Target, the transcriptional antiterminator Rof from Gammaproteobacteria (possibly one domain of it): MNDDSYTPIDCGVHDQLELACMRGLAMRLTTESECLTGVPLTTRTSPERAEWLVFQLASGKREIRLDHIRKLEPLDGRQTSEPIVFAPQR
Starting binder, a nanobody: EVQLVESGGGLVQAGDSLRLSCTASGRTSRNRPMAWFRQAPGKEREFVSVILPLVAVTDYADSVRGRFSISADSAKNTVYLQMNSLKPEDTAVYYCAVARPGVRFGSRPPENYEHWGQGTQVTVSS

Predicted starting complex, target first:
């Protein structure tokens, strides 16, 4: 179910997300409803003050609102480093 | 150590198509961007296209967008550049390279790339 109101994410998680965008590596993005693979490019803020991740897929760019993301983890085929875990909604 | 070998260059007429290959010898990481650059006589090496093979995301210089297509075949350790609607301005030596460790996807400066191949000549006559 979609949630209309935006809930800001933790500042530490936001910092980790910014670093992931700077690194520009392949990652698996898990949301409330789907799992995507691609590259995090940047974040942006909409006029309504919601923040979005611009995520590059093979098929094109997607924008995902930060509060819908559950996890962003490196995709390496052989190794995993620590995922960025977004706080679950409770 | 990775060594890259380009092939597929040649002499063609304007409007023709040509497919370049860049084959890696040695171990490659699919999680490092691989790019095509080109250098015409008297000009600096310029970015053409890049791919991140693990997830198949791509980017292109504006001058080739819509005409060129980059792809990867990980089973063959090969990256391809399909060049359609070639123009005399596309005449250059084409090089492939691997982004240095830690370089983000989409980086365009040649200084951020390494393991340059020897290049393959593409000549487009009018």
């Amino acid at each position: 179910m979609n949630d209309d109101s935006y809930t800001p994410i933790d500042c530490g998680v936001h910092d980790q997300l910014e670093l992931a965008c700077m690194r520009g590596l392949a990652m698996r993005l898990t949301t409330e409803s789907e799992c995507l693979t691609g590259v995090p490019l940047t974040t942006r803020t909409s006029p309504e003050r919601a923040e979005w991740l611009v995520f590059q897929l093979a098929s094109g760019k997607r924008e995902i609102r930060l509060d819908h993301i559950r996890k962003l983890e490196p995709l390496d085929g052989r190794q995993t480093s620590e995922p960025i875990v977004f706080a679950p909604q409770r | 150590e990775v060594q890259l070998v380009e092939s597929g260059g040649g002499l063609v007429q304007a409007g023709d198509s040509l497919r370049l290959s860049c084959t890696a010898s040695g171990r490659t990481s699919r999680n490092r961007p691989m790019a095509w650059f080109r250098q015409a006589p008297g000009k600096e090496r310029e970015f053409v296209s890049v791919i991140l093979p693990l997830v198949a995301v791509t980017d292109y210089a504006d001058s080739v967008r819509g005409r060129f297509s980059i792809s990867a075949d990980s089973a063959k350790n090969t990256v391809y550049l399909q060049m359609n609607s070639l123009k005399p301005e596309d005449t250059a030596v084409y090089y492939c390279a691997v982004a240095r460790p830690g370089v983000r996807f989409g980086s365009r400066p040649p200084e951020n790339y390494e393991h340059w191949g020897q290049g393959t000549q593409v000549t487009v006559s009018s």

Rof is known as an inhibitor of the transcription termination factor Rho. The site considered here combined a helical stretch (Glu18, Cys21, Met22, Arg23), the loop after it (Gly24, Leu25, Ala26), strand residues (Thr37, Gly38, Val39, Leu41, Gln56, Leu57) and two further loop residues, Ala58 and Leu75. It was largely greasy, with charge at Glu18 and Arg23 and exposed backbone around the loop.

The starting nanobody met this site with its three variable loops. In CDR1, Asn31 hydrogen-bonded to the backbone of Ala26. In CDR2, Leu52, Leu54, Val55 and Val57 lay against Ala26, Leu75, Gly38, Gln56 and Leu57. In CDR3, Arg104 hydrogen-bonded to the backbone of Cys21 and Leu41, and Phe105 paired backbone to backbone with Gly24.

Structures and effects alike were computed by a structure prediction model, and none has been confirmed by experiment. Each variant was compared with the parent, the best design up to that point.

Variant 1: N31L and V57W

Asn31 in CDR1 held the backbone of target Ala26 by a hydrogen bond, and Val57 in CDR2 rested on target Gln56 and Leu57. The model suggested that N31L with V57W left affinity for the target far lower than before, so the parent was kept. Neither new side chain could be placed with confidence. Leucine cannot form a side-chain hydrogen bond, which may have contributed.

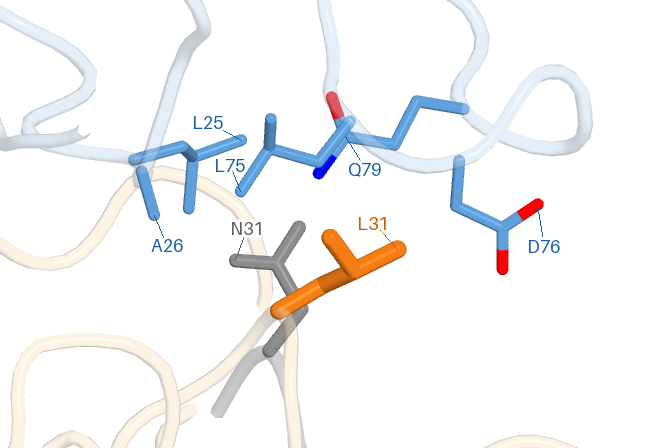
N31L in close-up, with the old side chain gray, the new one orange and target residues blue, including Leu25, Ala26 and Leu75. Dashes in these pictures mark polar contacts in a single prediction; the text follows the consensus of the predictions, so the two can differ.

Variant 2: L52T and V57P

Leu52 in CDR2 sat against target Ala26, and Val57 against Gln56 and Leu57. One would have expected the L52T and V57P variant, compared with the parent, to bind the target much more weakly; it was not carried forward. The model gave no dependable position for either replacement. Threonine is more polar than leucine, a likely handicap beside alanine, though the two effects cannot be separated.

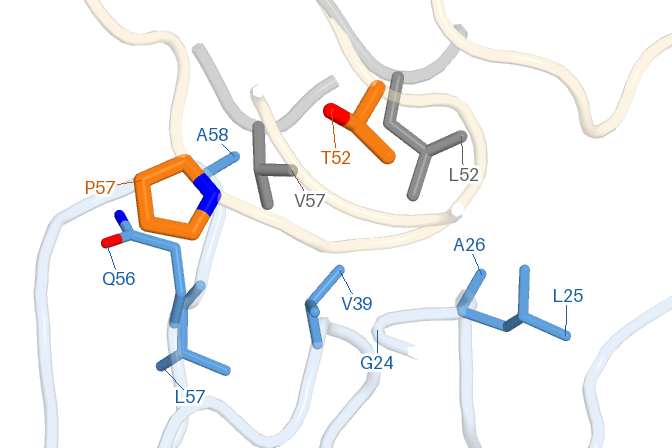
L52T and V57P laid onto the parent's pose, near target Ala26, Gln56 and Leu57.

Variant 3: P33R and L52I

Pro33 in CDR1 had no steady contact with the target, while Leu52 lay on target Ala26. For the P33R and L52I variant, the interface with the target was predicted to bind better, and both replacements entered the parent. Arg33 hydrogen-bonded to the backbone of Arg23 and Gly24, and Ile52 stayed on Ala26. Asn31 also reached Leu25, Val57 reached Val39 and Arg104 reached Met22, while Val55 left Gly38. The added polar contacts of arginine may have helped, but the share of each replacement is unknown.

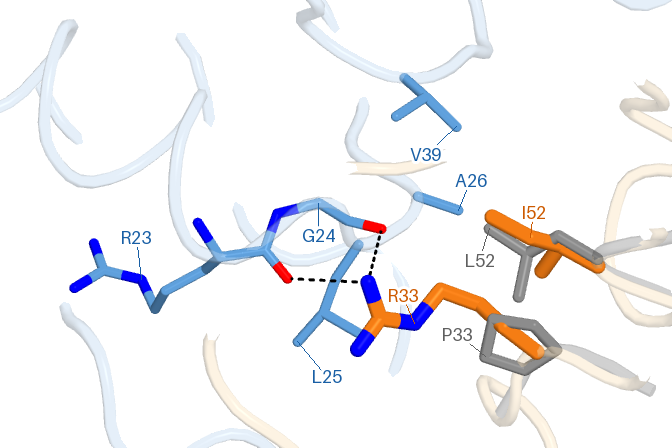
P33R and L52I beside target Arg23, Gly24, Ala26 and Val39.

Variant 4: A56V and F105L

Ala56 in CDR2 only grazed target Ala58, whereas Phe105 in CDR3 lay across target Val39 and Leu41. The A56V and F105L variant bound the target much worse, probably, and the parent stood. Both new side chains lacked a trustworthy modelled position. Leucine has no aromatic ring and covers less surface than phenylalanine, which may have cost contact with the two strand residues.

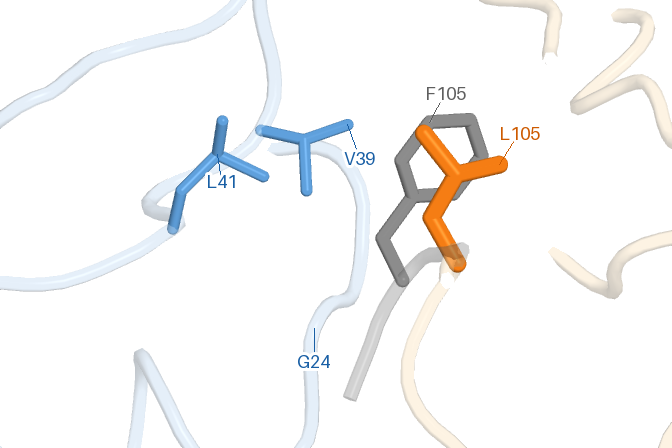
F105L beside target Gly24, Val39 and Leu41.

Variant 5: L54N and R104G

Leu54 in CDR2 pressed on target Leu75. Arg104 in CDR3 lay on Met22 and hydrogen-bonded to the backbone of Leu41. Change: L54N with R104G. Predicted effect on the binder's hold on the target: much looser, and the parent was retained. The model offered no reliable view of the altered contacts. Glycine has no side chain with which to replace those of arginine, and asparagine is polar where leucine was greasy; either could have mattered.

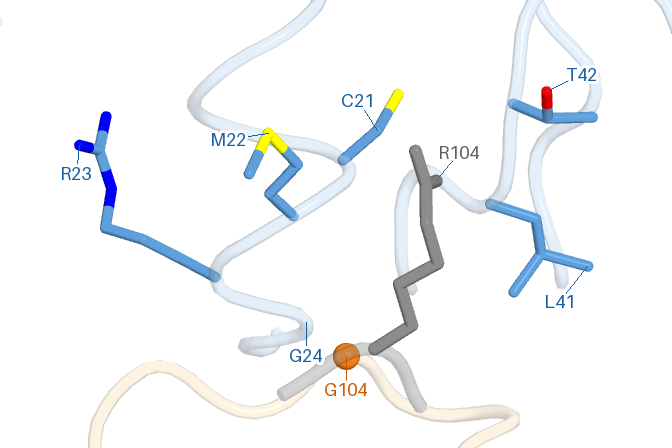
R104G laid onto the parent's pose, near target Met22 and Leu41.

Variant 6: I52L and G106I

Ile52 lay on target Ala26, and Gly106 in CDR3 had no steady target contact. The model suggested that I52L with G106I left affinity for the target lower than before, and neither replacement was kept. Leu52 touched Ala26 and Val39, Ile106 reached Leu41, and Leu54 gained Ala26. Arg33, however, lost its contacts with Arg23 and Gly24. That loss accompanied the predicted decline but was not shown to cause it.

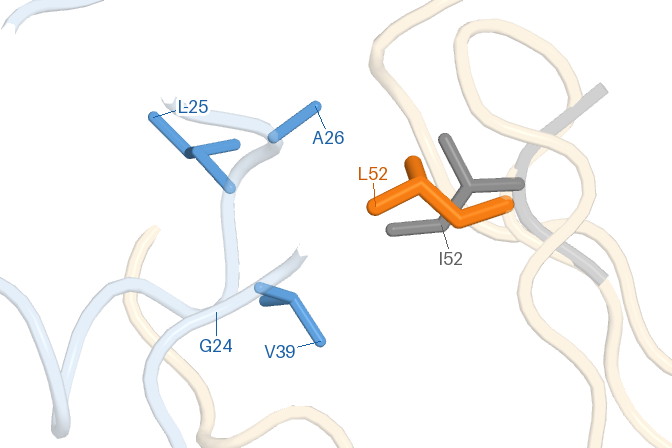
I52L beside target Leu25, Ala26 and Val39.

Variant 7: V103T and N112Y

Val103 in CDR3 skimmed target Met22, Arg23 and Gly24, and Asn112, also in CDR3, had no steady target contact. One would have expected the V103T and N112Y variant, compared with the parent, to bind the target more tightly, and it became the new parent. Thr103 formed a backbone-to-backbone hydrogen bond with Met22, a plausible source of the gain. Tyr112 still made no steady contact. Arg33 again lost its contacts with Arg23 and Gly24, so these did not appear essential.

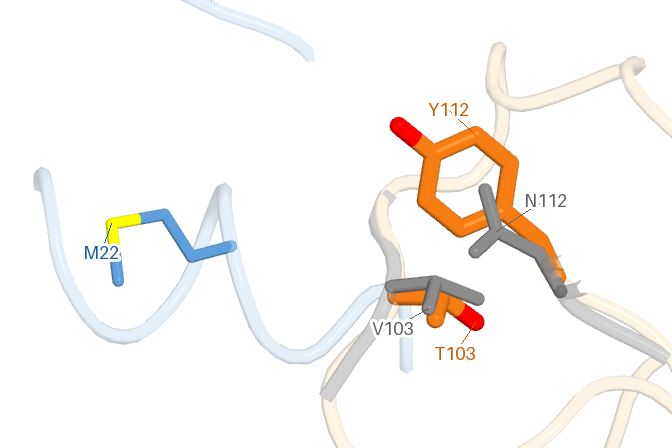
V103T and N112Y, with target Met22.

Variant 8: G102D and G106T

Gly102 in CDR3 lay at the edge of target Met22 and Arg23, and Gly106 had no steady target contact. For the G102D and G106T variant, the interface with the target was predicted to bind better, and both replacements were carried forward. Asp102 still made only light contact with Met22 and Arg23, while Thr106 now rested on Leu41. Aspartate's negative charge may have suited the positive Arg23, but the two replacements were not tested apart.

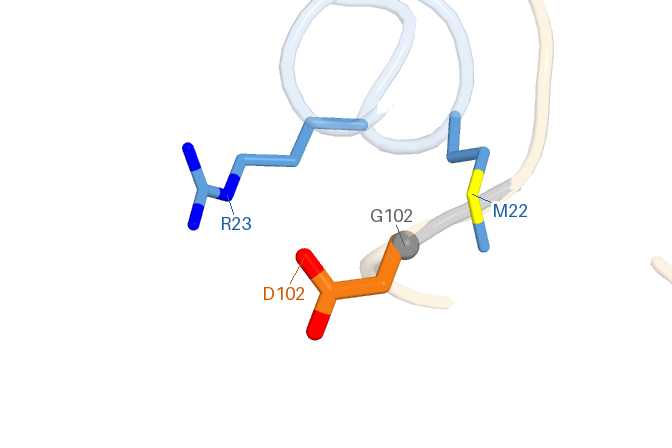
G102D beside target Met22 and Arg23.

Variant 9: L54D and F105I

Leu54 lay on target Leu75, and Phe105 on target Val39 and Leu41. The L54D and F105I variant bound the target much worse, probably, leaving the parent in place. The new contacts could not be modelled with any certainty. Aspartate put a negative charge where a greasy side chain had met leucine, a likely mismatch; isoleucine, for its part, lacked the aromatic ring of phenylalanine.

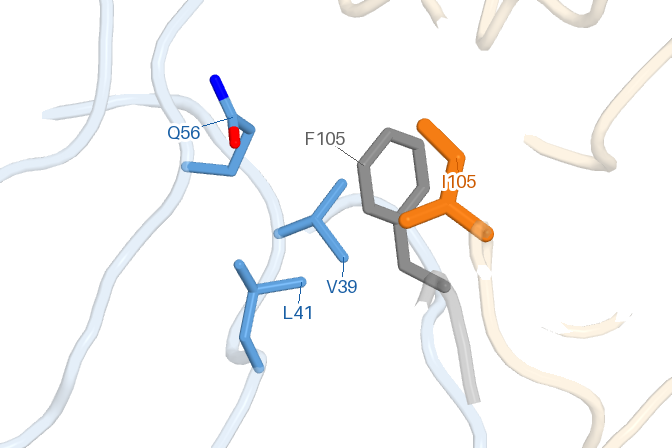
F105I beside target Val39, Leu41 and Gln56.

Variant 10: V57L and T103I

Val57 touched target Val39, Gln56 and Leu57, and Thr103 held Met22 backbone to backbone. Change: V57L with T103I. Predicted effect on the binder's hold on the target: much looser, so the parent was unchanged. Leu57 kept Gln56 and Leu57 but exchanged Val39 for Gly38. Ile103 kept the bond to Met22, and Ile52 moved from Val39 to Ala26. These modest shifts did not explain so large a decline.

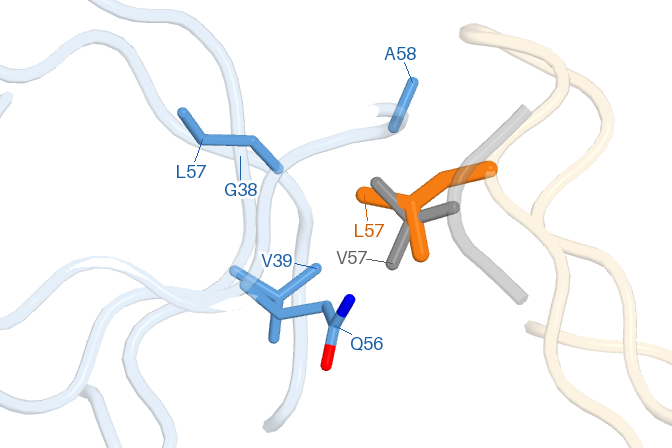
V57L beside target Gly38, Val39, Gln56 and Leu57.

Variant 11: I52Y and V57W

Ile52 lay on target Val39, and Val57 on Val39, Gln56 and Leu57. The model suggested that I52Y with V57W left affinity for the target far lower than before; the parent remained. Neither aromatic side chain was given a position worth relying on. Both are much larger than the residues they replaced, and that added bulk may have been hard to fit.

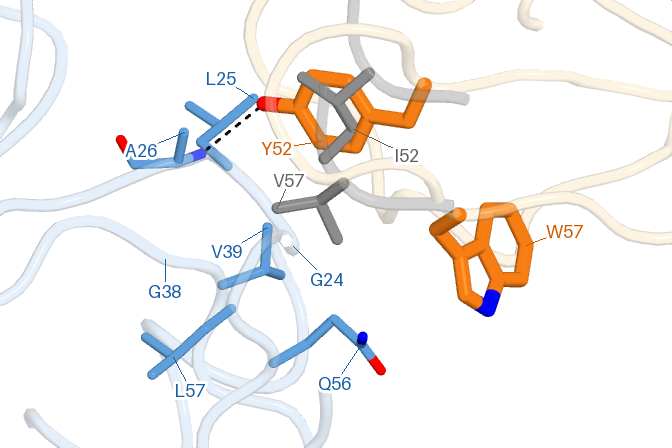
I52Y and V57W near target Ala26, Val39, Gln56 and Leu57.

Variant 12: D102G and S107V

Asp102 made light contact with target Met22 and Arg23, and Ser107 in CDR3 had no steady target contact. One would have expected the D102G and S107V variant, compared with the parent, to bind the target more weakly, and it was set aside. Gly102 made the same light contacts, and Val107 still made no steady one. Glycine removed the negative charge near Arg23, which may have contributed, although the contacts themselves showed no difference.

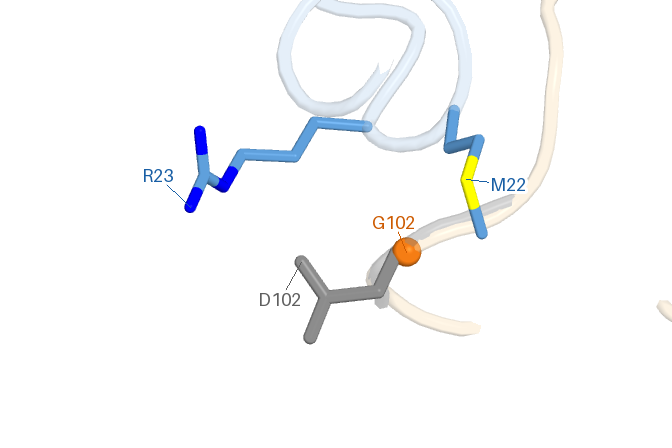
D102G beside target Met22 and Arg23.

Variant 13: N31Y and V55A

Asn31 lay on target Leu25 and Ala26 and hydrogen-bonded to the backbone of Ala26. Val55 in CDR2 touched Ala26 and Thr37. For the N31Y and V55A variant, the interface with the target was predicted to bind far worse, and the parent was kept. The model could not settle where either replacement belonged. Tyrosine is much bulkier than asparagine, and alanine offers less greasy surface than valine; either change may have hurt.

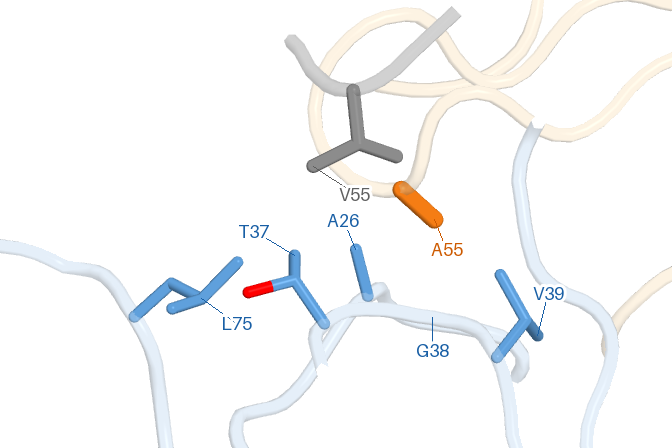
V55A laid onto the parent's pose, near target Ala26, Thr37 and Gly38.

Variant 14: N31W and T103K

Asn31 had the same contacts with target Leu25 and Ala26, and Thr103 its backbone pairing with Met22. The N31W and T103K variant bound the target much worse, probably, and was not adopted. No credible arrangement of the new side chains emerged. Lysine brought a positive charge into the neighborhood of the positive Arg23, a possible source of repulsion, while tryptophan added considerable bulk at position 31.

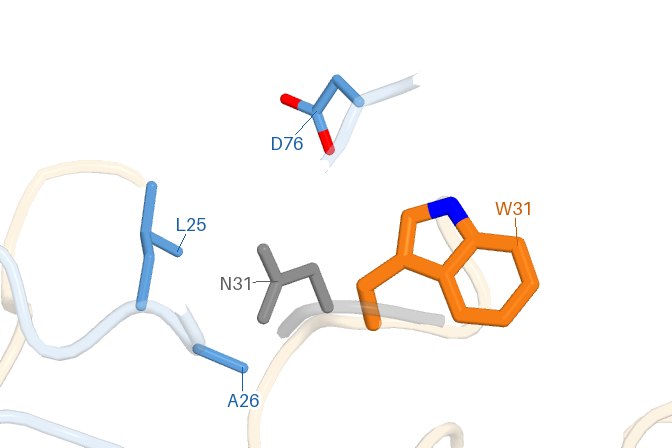
N31W laid onto the parent's pose, near target Leu25, Ala26 and Asp76.

Variant 15: I52V and L54Y

Ile52 lay on target Val39, and Leu54 on target Leu75. Change: I52V with L54Y. Predicted effect on the binder's hold on the target: much looser, and the parent stayed as it was. Val52 kept Val39. Tyr54 kept Leu75 and added a hydrogen bond to its backbone, while Val55 lost Thr37. The contacts offered no adequate explanation, since most were preserved and one was gained.

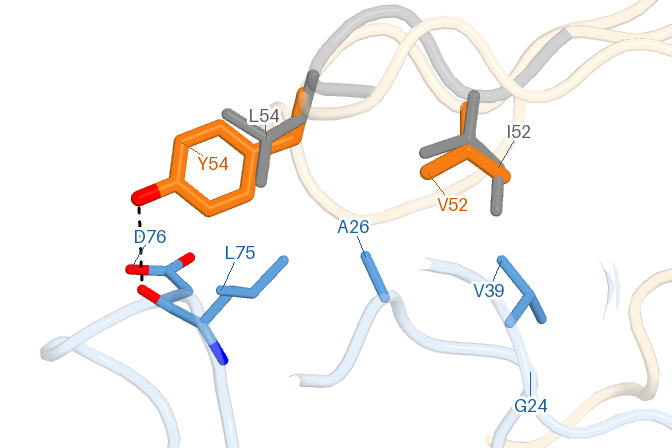
I52V and L54Y beside target Val39 and Leu75.

Variant 16: I52L and T103I

Ile52 rested on target Val39, and Thr103 paired with the backbone of Met22. The model suggested that I52L with T103I left affinity for the target far lower than before, so neither was retained. Leu52 shifted to Ala26, and Asn31 no longer lay against Ala26. Ile103 only brushed Met22, Arg23 and Gly24, without the backbone hydrogen bond. Losing that bond may have contributed.

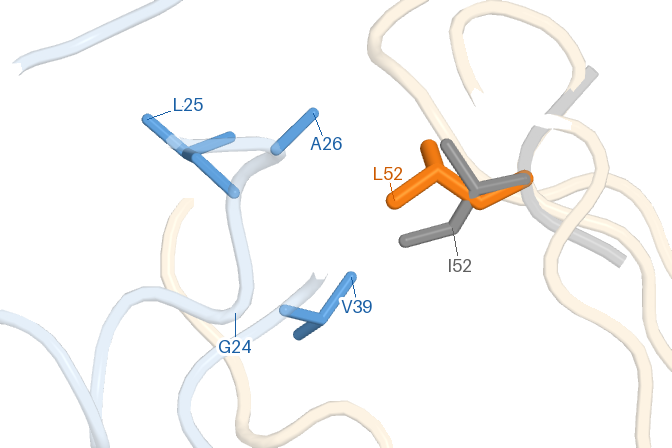
I52L beside target Leu25, Ala26 and Val39.

Variant 17: N31D and D102S

Asn31 lay on target Leu25 and Ala26 and bonded to the backbone of Ala26, while Asp102 lightly touched Met22 and Arg23. One would have expected the N31D and D102S variant, compared with the parent, to bind the target much more weakly; the parent was retained. Asp31 hydrogen-bonded to target Gln79 but came close to Asp76, where like charges probably repelled. Ser102 kept its light contacts. Val55 lost Thr37, and Thr103 lost its bond to Met22.

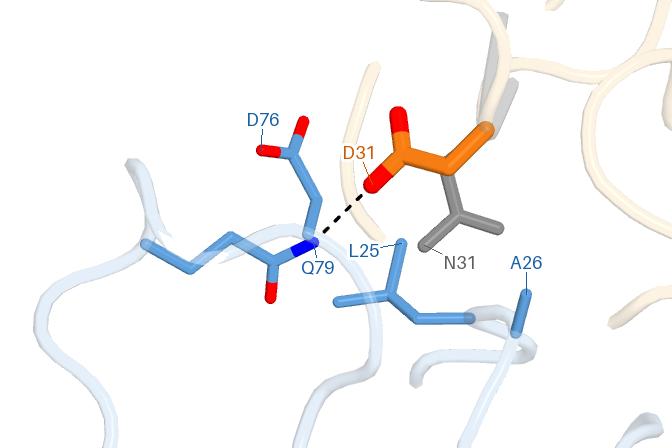
N31D beside target Leu25, Ala26, Asp76 and Gln79.

Variant 18: N31F and R104Y

Asn31 made its usual contacts with target Leu25 and Ala26. Arg104 formed a salt bridge with target Glu18, paired backbone to backbone with Met22, lay on Met22 and hydrogen-bonded to the backbone of Leu41. For the N31F and R104Y variant, the interface with the target was predicted to bind far worse, and the parent stood. Neither aromatic residue received a convincing placement. Tyrosine lacks the positive charge that arginine offered Glu18, a probable loss.

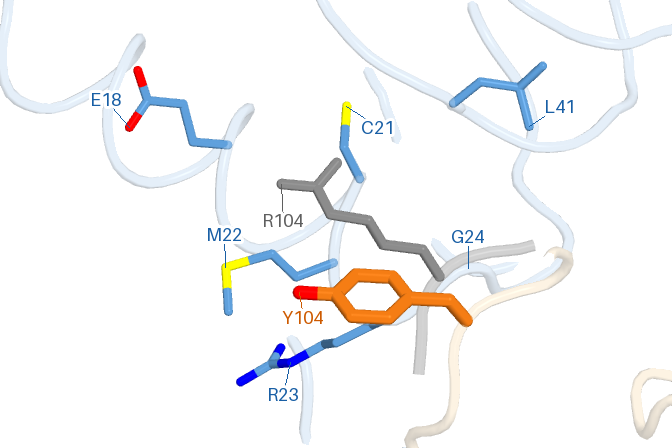
R104Y beside target Glu18, Met22 and Leu41.

Final design

The best design was the parent produced by variant 8, carrying P33R, L52I, G102D, V103T, G106T and N112Y. It was predicted to bind far better than the starting nanobody.

Final binder: EVQLVESGGGLVQAGDSLRLSCTASGRTSRNRRMAWFRQAPGKEREFVSVIIPLVAVTDYADSVRGRFSISADSAKNTVYLQMNSLKPEDTAVYYCAVARPDTRFTSRPPEYYEHWGQGTQVTVSS

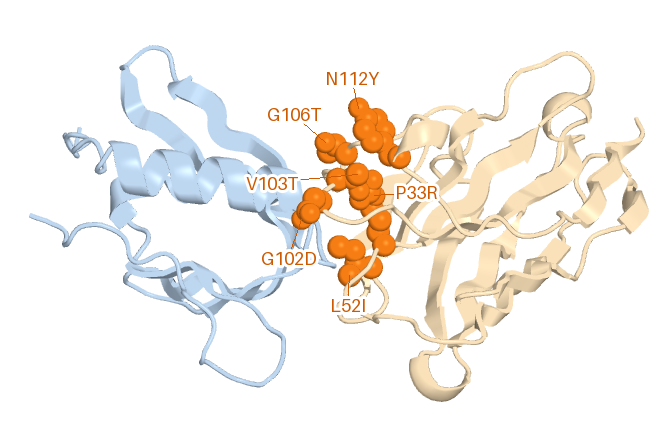
The whole final complex, with the target pale blue, the binder pale orange and the side chains that differ from the start shown as orange spheres.

What this target wants from a binder

The predictions favored a greasy CDR2 surface of fitted size. Position 52 did best with isoleucine; threonine, valine, leucine and tyrosine all appeared in weaker variants. Leucine at 54 suited Leu75, where asparagine, aspartate and tyrosine fared poorly. Valine at 57 suited Val39, Gln56 and Leu57, and leucine, tryptophan and proline did not improve on it. Valine at 55 also appeared worth keeping, on the evidence of a single variant.

In CDR1, asparagine at 31 seemed to want both modest size and a neutral polar group for Ala26: leucine, the aromatic residues and aspartate all coincided with large predicted losses. Arginine at 33 came in with a gain, but its early contacts did not last.

In CDR3, arginine at 104 answered Glu18 and the backbone near it, and phenylalanine at 105 covered Val39 and Leu41; no substitute tried at either held up. Threonine at 103 was favored over isoleucine and lysine, threonine at 106 gave Leu41 a partner, and aspartate at 102 probably suited Arg23.

The predictions advise against polar or charged groups facing Leu75, oversized side chains at 31, 52 and 57, negative charge near Asp76, and loss of the arginine at 104. Because replacements always came in pairs, each of these lessons remains an inference about one position, not an isolated result.